# Minibinder design against a Corynebacterium resolvase HTH domain-containing protein

Target sequence (possibly one domain of the protein): MPSPIDRVANAKSAYEQAESALASARDDYYQSIDAAVNAGVSKMELHRRTGLSRAMLYRIINRSDQSSQGDA

Starting binder, 82 residues: SELEARLKEINELMGGDEDDEEDEEEDEEDADALSAAIAALKAAGADPTTILNLATINFKRQLKRVKKRIKNLLSALKELNS

Predicted structure:
Amino acid sequence: MPSPIDRVANAKSAYEQAESALASARDDYYQSIDAAVNAGVSKMELHRRTGLSRAMLYRIINRSDQSSQGDA
Amino acid sequence: SELEARLKEINELMGGDEDDEEDEEEDEEDADALSAAIAALKAAGADPTTILNLATINFKRQLKRVKKRIKNLLSALKELNS
């Protein structure tokens, strides 16, 4: 039977993999929100579609605008 | 404690939806397929709202996966410390 230490190591590895996939999915999601705003989708419609608050939408959009691209 | 803070953040991002706890057979293939579909739709010039819908689903699916992995890790840590 797997030891408690082996169980932790296994669960930690699985967690780290899931976090990496989540980070990529979050970046895609934030980029898609920004793209929708640039295409003229209202923040109210984004709120209805995403369930995110208006404050959170502003944070995502402002972070996107503020962030320089990564290879500069 | 870091894990518990992360779990709170994930629950906030999910909007407090925790009614899919019975789905323990989520797999990476669904997530990969969704990511590939998003990329294909971007390349095809699909409407941004369509891309957003899929990206939202993928994001929520990955949140569920991380939440499950945190719960598993916390359970393993409790067993190690008991």

The site is a long, mostly helical surface of the target, running from Pro4 and Val8 past Tyr15, Leu22 and Tyr29 to Arg49 and Thr50. It is rich in alanine, with charged residues scattered along it. The binder lays helix 3 along this surface, and helix 1 adds contacts at target Tyr15 and Glu19. All structures and changes in binding described here come from computation, not from measurement.

Each mutant is made from, and compared with, the working design, meaning the best design so far.

1. K60R with R69A is predicted to be neutral. Binder Arg69 lies against target Ala14, Tyr15 and Ala18 and hydrogen-bonds to the Ala14 backbone, whereas alanine reaches only Tyr15. Position 60 also gives up a marginal contact with target Thr50. Neither original side chain appears essential, and the starting binder remains the working design.

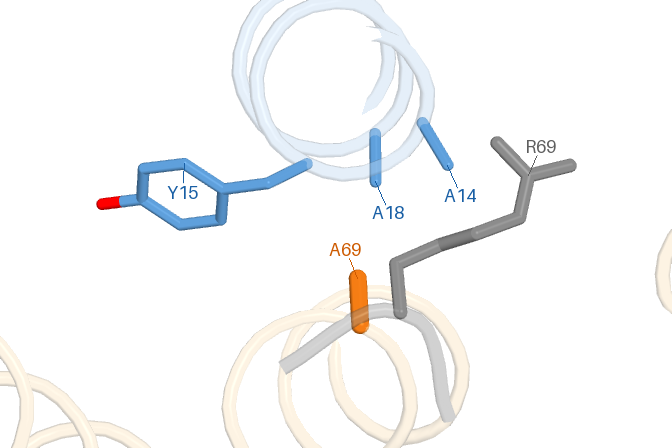
R69A beside target Ala14, Tyr15 and Ala18, with the old side chain in gray, the new one in orange and target residues in blue. Throughout, dashed lines are the polar contacts of just the one model drawn; a bond that most other predictions lack is treated as absent in the text.

2. For R6Q with R69V, the prediction is neutral. Binder position 6 trades its salt bridge with target Glu19 for a hydrogen bond to Tyr15, while Val69 stays against target Ala14 and Tyr15 without the backbone bond. Elsewhere, binder Lys60 gains a hydrogen bond to the target Thr50 backbone, and binder Leu52 and Val66 lose some packing. The gains and losses may cancel.

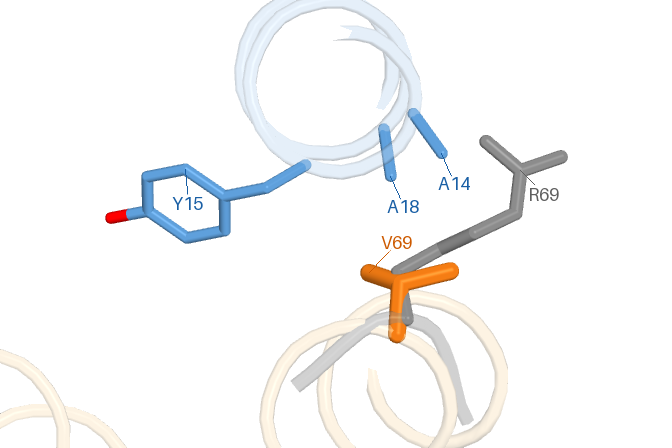
R69V with target Ala14, Tyr15 and Ala18.

3. L73E and L77I together leave predicted binding about the same. Binder Glu73 keeps the leucine's contacts with target Ala11 and Lys12 but loses Tyr15, and Ile77 still meets target Val8. A negative charge near Lys12 might make up for the lost hydrophobic contact, although no salt bridge appears.

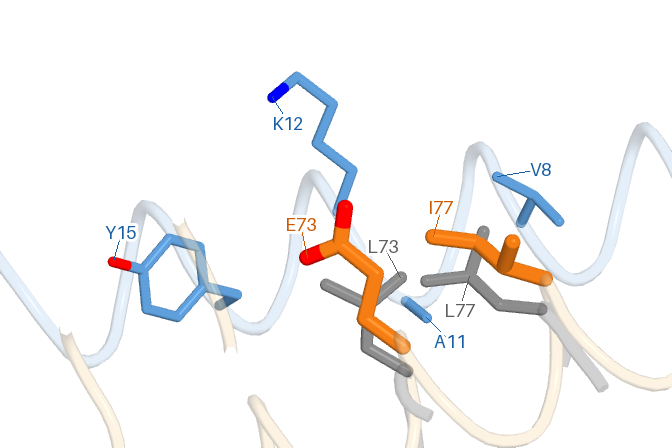
L73E and L77I with target Val8, Ala11, Lys12 and Tyr15.

4. The mutant carrying R6A and V66L is predicted to be neutral. Alanine removes the binder's salt bridge to target Glu19, and Leu66 retains target Tyr15, Ala18 and Glu19 while letting go of Leu22. Taken with mutant 2, this suggests that the salt bridge from binder Arg6 contributes little, as is common for ion pairs exposed to water.

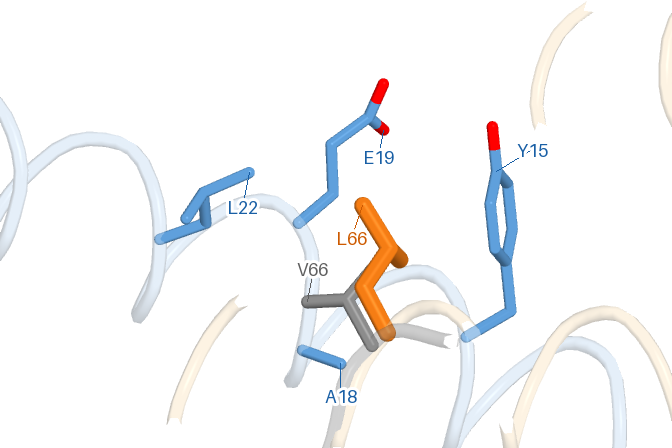
V66L among target Tyr15, Ala18, Glu19 and Leu22.

5. Combining A44Q with R69A has no clear predicted effect. Binder position 44, in helix 2, makes no lasting contact with the target as either residue. Ala69 again keeps only target Tyr15, adding to the evidence that the arginine's reach and backbone hydrogen bond are dispensable in this design.

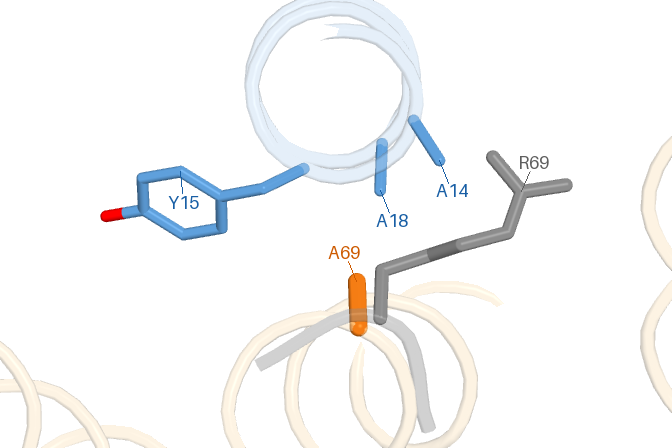
R69A next to target Ala14, Tyr15 and Ala18.

6. L77A plus E79M comes out neutral in the prediction. Binder Ala77 only grazes target Val8, which the leucine rests against, and Met79 replaces a salt bridge to target Arg7 with a faint contact. Both interactions fade at no evident cost, so these binder positions seem to be secondary.

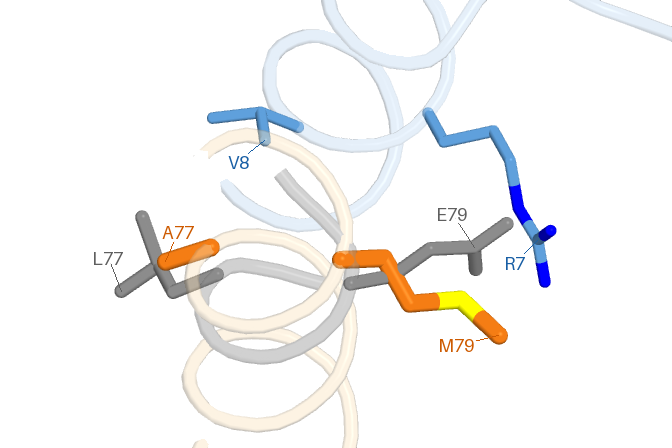
E79M and L77A with target Arg7 and Val8.

7. T49Q with L52V is computed to be neutral. Binder Thr49 contacts only target Arg49, while the longer glutamine hydrogen-bonds to it and also reaches Val41 and Glu45. Binder Val52 keeps target Ser32 and Ile33 but exchanges Tyr29 and Thr50 for Leu46. Binder Asn53 loses its own hydrogen bond to target Arg49, so the new bond may simply substitute for the old one.

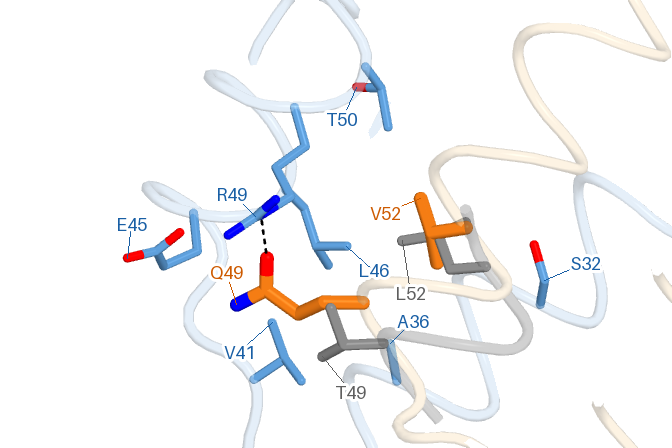
L52V and T49Q near target Ser32, Val41, Glu45, Leu46, Arg49 and Thr50.

8. Predicted binding is essentially unchanged by R6Q and I70F. Binder Gln6 loses the salt bridge and only skims target Glu19 and Leu22. Phe70 sits against target Tyr15 as the isoleucine does, but binder Leu73 loses that tyrosine and binder Val66 loses target Glu19. The larger ring seems to rearrange the packing without extending it.

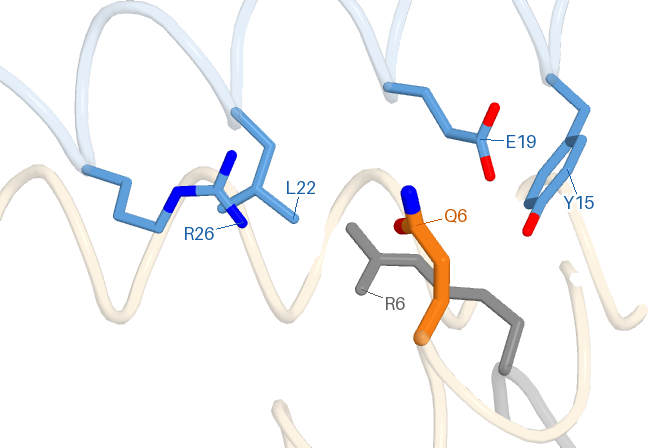
R6Q with target Tyr15, Glu19, Leu22 and Arg26.

9. L13R paired with N53G is predicted to be neutral. Binder position 13 goes from no stable contact to a glancing one with target Tyr30, and glycine removes the hydrogen bond from binder Asn53 to target Arg49. That bond, made by an uncharged amide, appears to be worth little. The working design is still the starting binder.

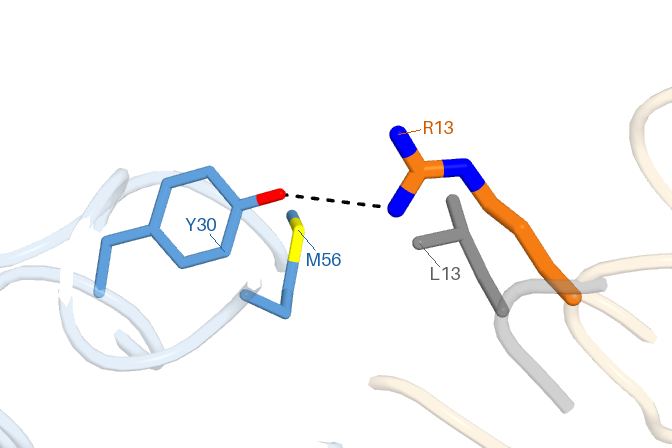
L13R with target Tyr30 and Met56.

10. D19G paired with N53D is predicted to be beneficial. Aspartate is about the size of asparagine, but its charge turns the hydrogen bond with target Arg49 into a salt bridge. Binder position 19 lies in a loop and has no persistent target contact before or after. The salt bridge is the likelier cause, although the edits are not tested separately. Both enter the working design.

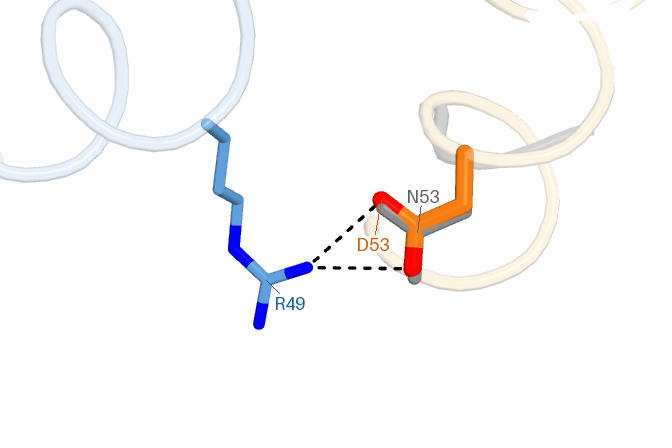
N53D with target Arg49.

11. For L73Y with L80Y, the predicted effect is beneficial. The tyrosines keep the leucines' partners: target Ala11, Lys12 and Tyr15 for binder position 73, and target Pro4, Ile5 and Val8 for position 80. Broad rings plausibly cover these patches more fully, though the gain cannot be assigned to either alone. Farther along the helix, binder Leu52 gains target Arg49 and binder Thr56 gains target Thr50. Both edits are carried forward.

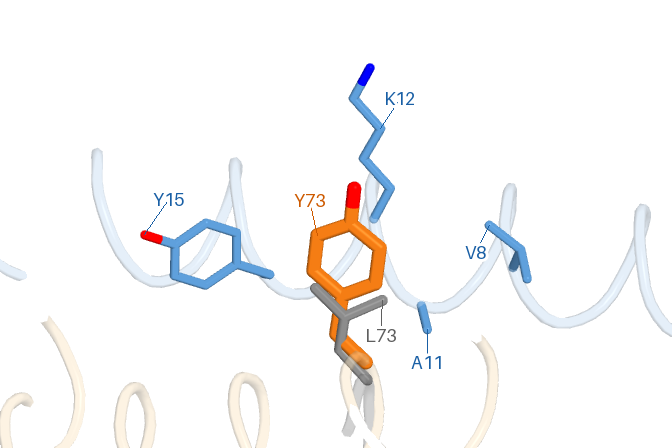
L73Y with target Val8, Ala11, Lys12 and Tyr15.

12. A55Y and F59Y together are predicted to be deleterious. Binder Tyr55 adds target Asp28 and Ser32 to the alanine's contact with Tyr29, and Tyr59 keeps the phenylalanine's partners, target Leu22, Arg26 and Tyr29. However, the contacts just gained by binder Leu52 and Thr56 disappear. Extra bulk or a poorly accommodated hydroxyl may shift the helix, and neither edit is kept.

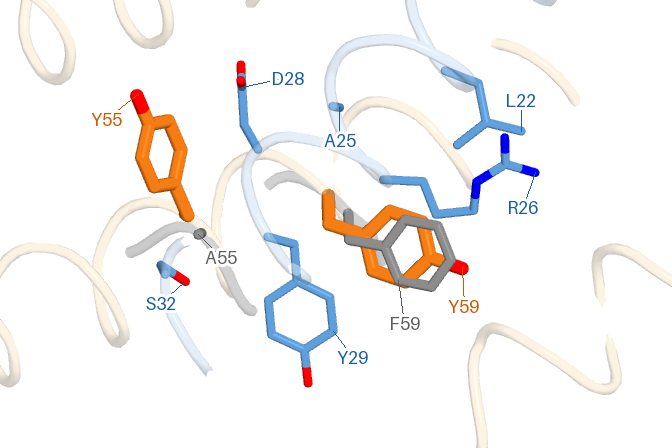
F59Y and A55Y near target Leu22, Arg26, Asp28, Tyr29 and Ser32.

13. The prediction for F59Y with V66T is deleterious. Binder Val66 rests on target Ala18, Glu19 and Leu22; threonine keeps the latter two, adds Tyr15 and hydrogen-bonds to the Ala18 backbone. Binder Tyr59 has unchanged partners, but Leu52 and Thr56 again lose target Arg49 and Thr50, respectively. Both edits bring hydroxyls near target Leu22, where shedding water may cost more than a hydrogen bond returns.

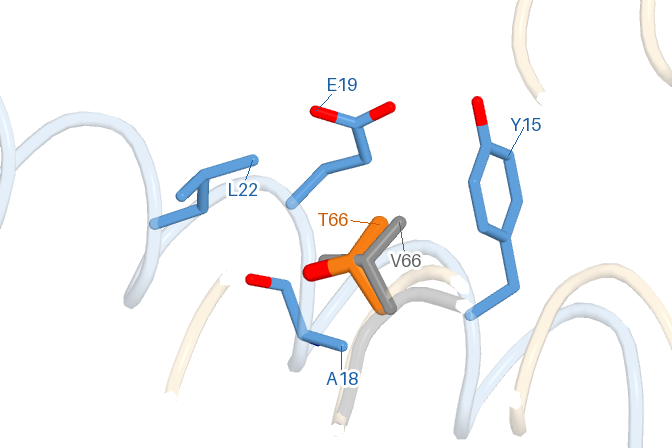
V66T with target Tyr15, Ala18, Glu19 and Leu22.

14. I51S with Y80V is predicted to be strongly deleterious. Binder Val80 keeps target Pro4 and Val8 but loses Ile5, and binder Leu52 loses target Arg49. Binder position 51 only brushes target Ser32 as either residue. Poorer coverage by the short valine is a plausible cause, but replacing isoleucine with serine could also weaken the binder's own fold, and this mutant cannot separate the two.

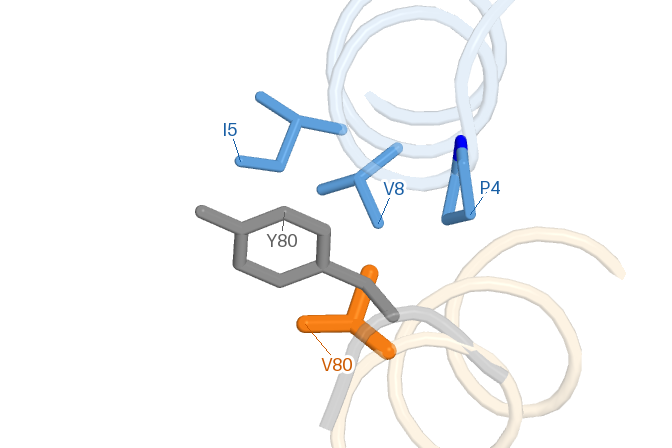
Y80V with target Pro4, Ile5 and Val8.

15. A55R plus E79K is computed to be neutral. Binder Arg55 keeps target Tyr29, lies along Asp28, and hydrogen-bonds to Ser32 and the Asp28 backbone. Binder Lys79 puts a positive charge beside target Arg7 in place of a salt bridge. Binder Thr56 also gains a hydrogen bond to target Tyr29, while Leu52 loses target Arg49. New bonds may offset the repulsion, or both edits may matter little. The working design stays as it is.

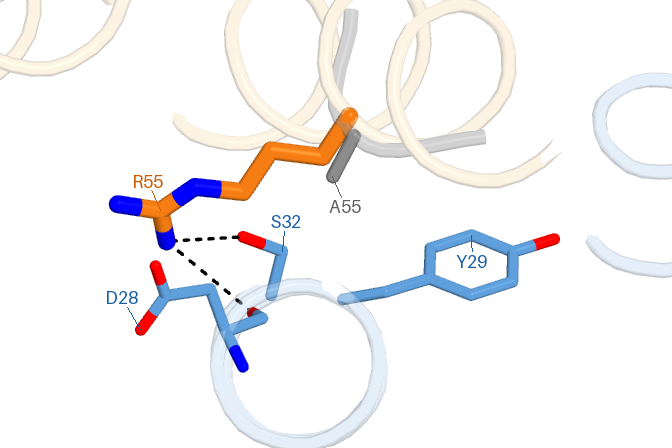
A55R with target Asp28, Tyr29 and Ser32.

16. The mutant with Q62R and Y73Q is predicted to be deleterious. Binder Arg62 adds target Ala21 to the existing contacts with Leu22 and Ala25. Gln73 keeps target Ala11 and Lys12 but loses Tyr15, and binder Arg69 loses its bond to the target Ala14 backbone. Since glutamate at 73 also loses Tyr15 yet roughly matches leucine in mutant 3, the cost may lie in giving up the aromatic ring more than in any one contact.

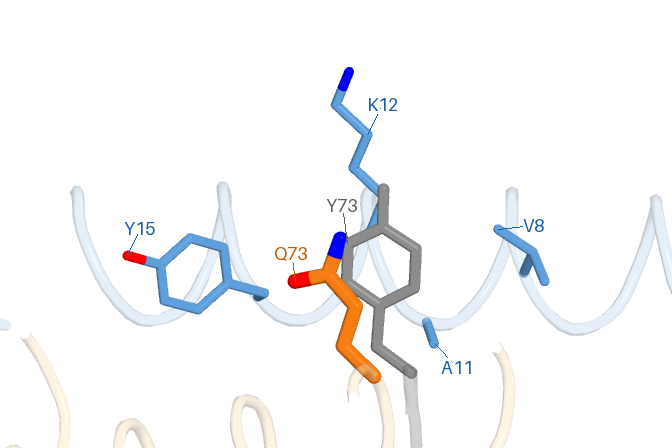
Y73Q with target Val8, Ala11, Lys12 and Tyr15.

17. Combining L52Q with F59Y has a deleterious predicted effect. Binder Gln52 keeps target Ser32 and Ile33 and picks up Leu46, but loses Tyr29, Arg49 and Thr50. Binder Thr49 and Thr56 also part from target Arg49 and Thr50, while Tyr59 retains the phenylalanine's contacts. A polar amide may suit this partly hydrophobic patch poorly. F59Y is shared with mutants 12 and 13, however, so it could account for the loss in all three.

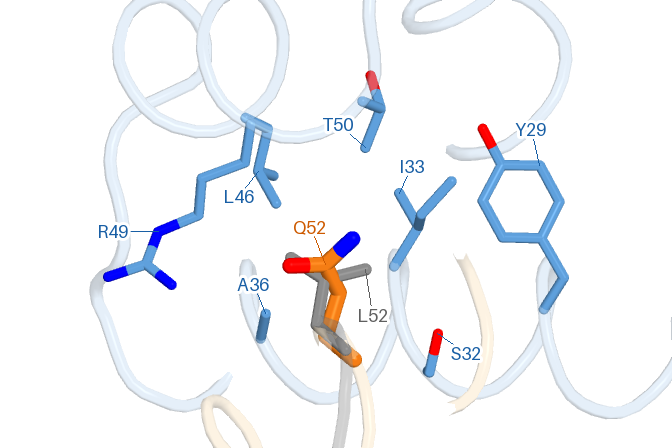
L52Q among target Tyr29, Ser32, Ile33, Leu46, Arg49 and Thr50.

18. V66L with Y73L is predicted to be deleterious. Binder Leu66 adds target Tyr15 to the valine's partners, and Leu73 meets the same target residues as the tyrosine, so the contacts alone do not explain the result. Because V66L is tolerated in mutant 4, albeit in a different background, loss of the ring at binder position 73 is the more likely cause.

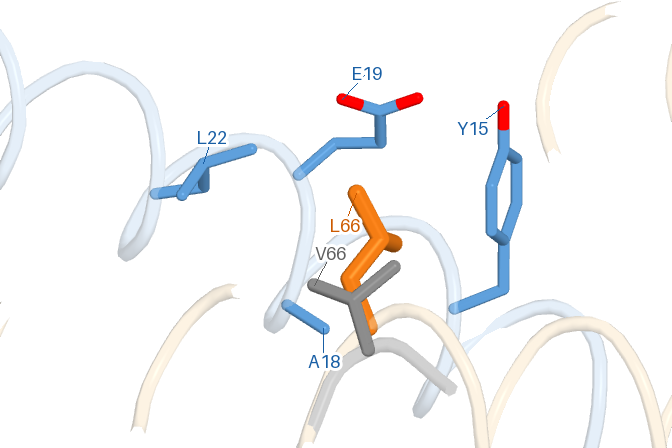
V66L with target Tyr15, Ala18, Glu19 and Leu22.

19. Q62I and R65W come out deleterious in the prediction. Binder Ile62 keeps target Leu22 and swaps Ala25 for Ala21, while Trp65 adds target Ala21 to the arginine's contact with Ala18. Binder Thr56 gains a hydrogen bond to target Tyr29, and binder Phe59 gains target Ala25. These contacts give no clear reason for the loss, though a branched isoleucine and a bulky tryptophan may fit this stretch of helix less well than flexible polar side chains. Neither edit is kept.

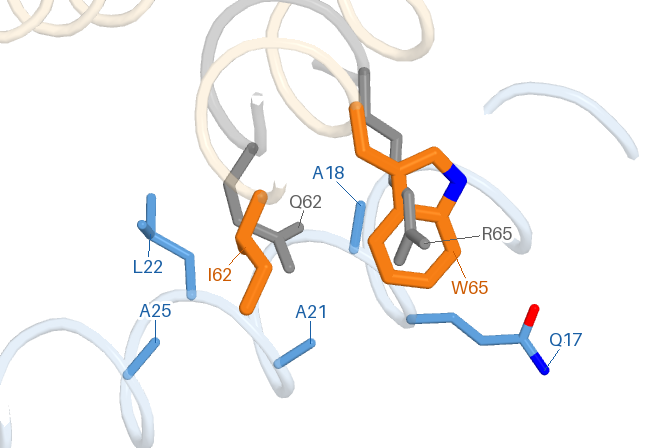
Q62I and R65W with target Gln17, Ala18, Ala21, Leu22 and Ala25.

The best design overall is mutant 11, which carries D19G, N53D, L73Y and L80Y. It is predicted to bind far better than the starting binder, and its interface is modelled with confidence.

Final sequence: SELEARLKEINELMGGDEGDEEDEEEDEEDADALSAAIAALKAAGADPTTILDLATINFKRQLKRVKKRIKNYLSALKEYNS

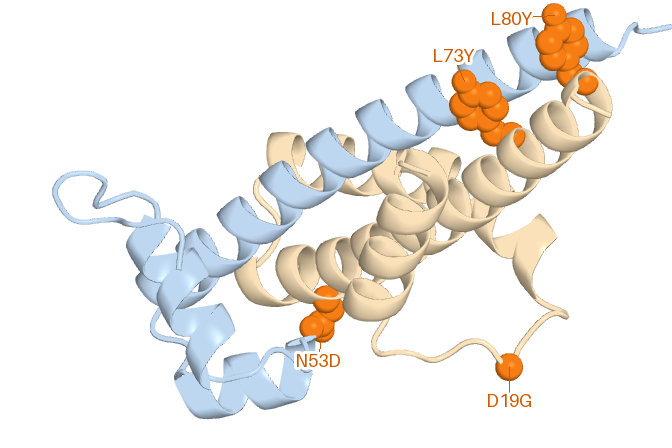
The whole final complex, with the target in pale blue, the binder in pale orange and side chains that differ from the start as orange spheres.

For this target, the predictions favor a long binder helix held at both ends, although paired edits make each position's role an inference. At one end they favor large aromatic side chains, with binder Tyr73 over target Ala11, Lys12 and Tyr15, and binder Tyr80 over target Pro4, Ile5 and Val8. At the other they favor a negative charge, binder Asp53, facing target Arg49. Hydrophobic binder residues Leu52, Phe59 and Val66 cover the target from Ala18 to Ile33 and appear worth keeping nonpolar.

Binder positions 6, 69, 77 and 79 tolerate the substitutions tried, even when a salt bridge or hydrogen bond is lost. The predictions disfavor mutants that replace Tyr73 or Tyr80 with smaller residues, put tyrosine at 59, make 51, 52 or 66 polar, or add hydrophobic bulk at 55, 62 and 65. None of the mutants that add contacts in the middle of the site improves predicted binding, whereas those that change the chemistry of existing contacts to an ion pair or to aromatic packing at its ends do.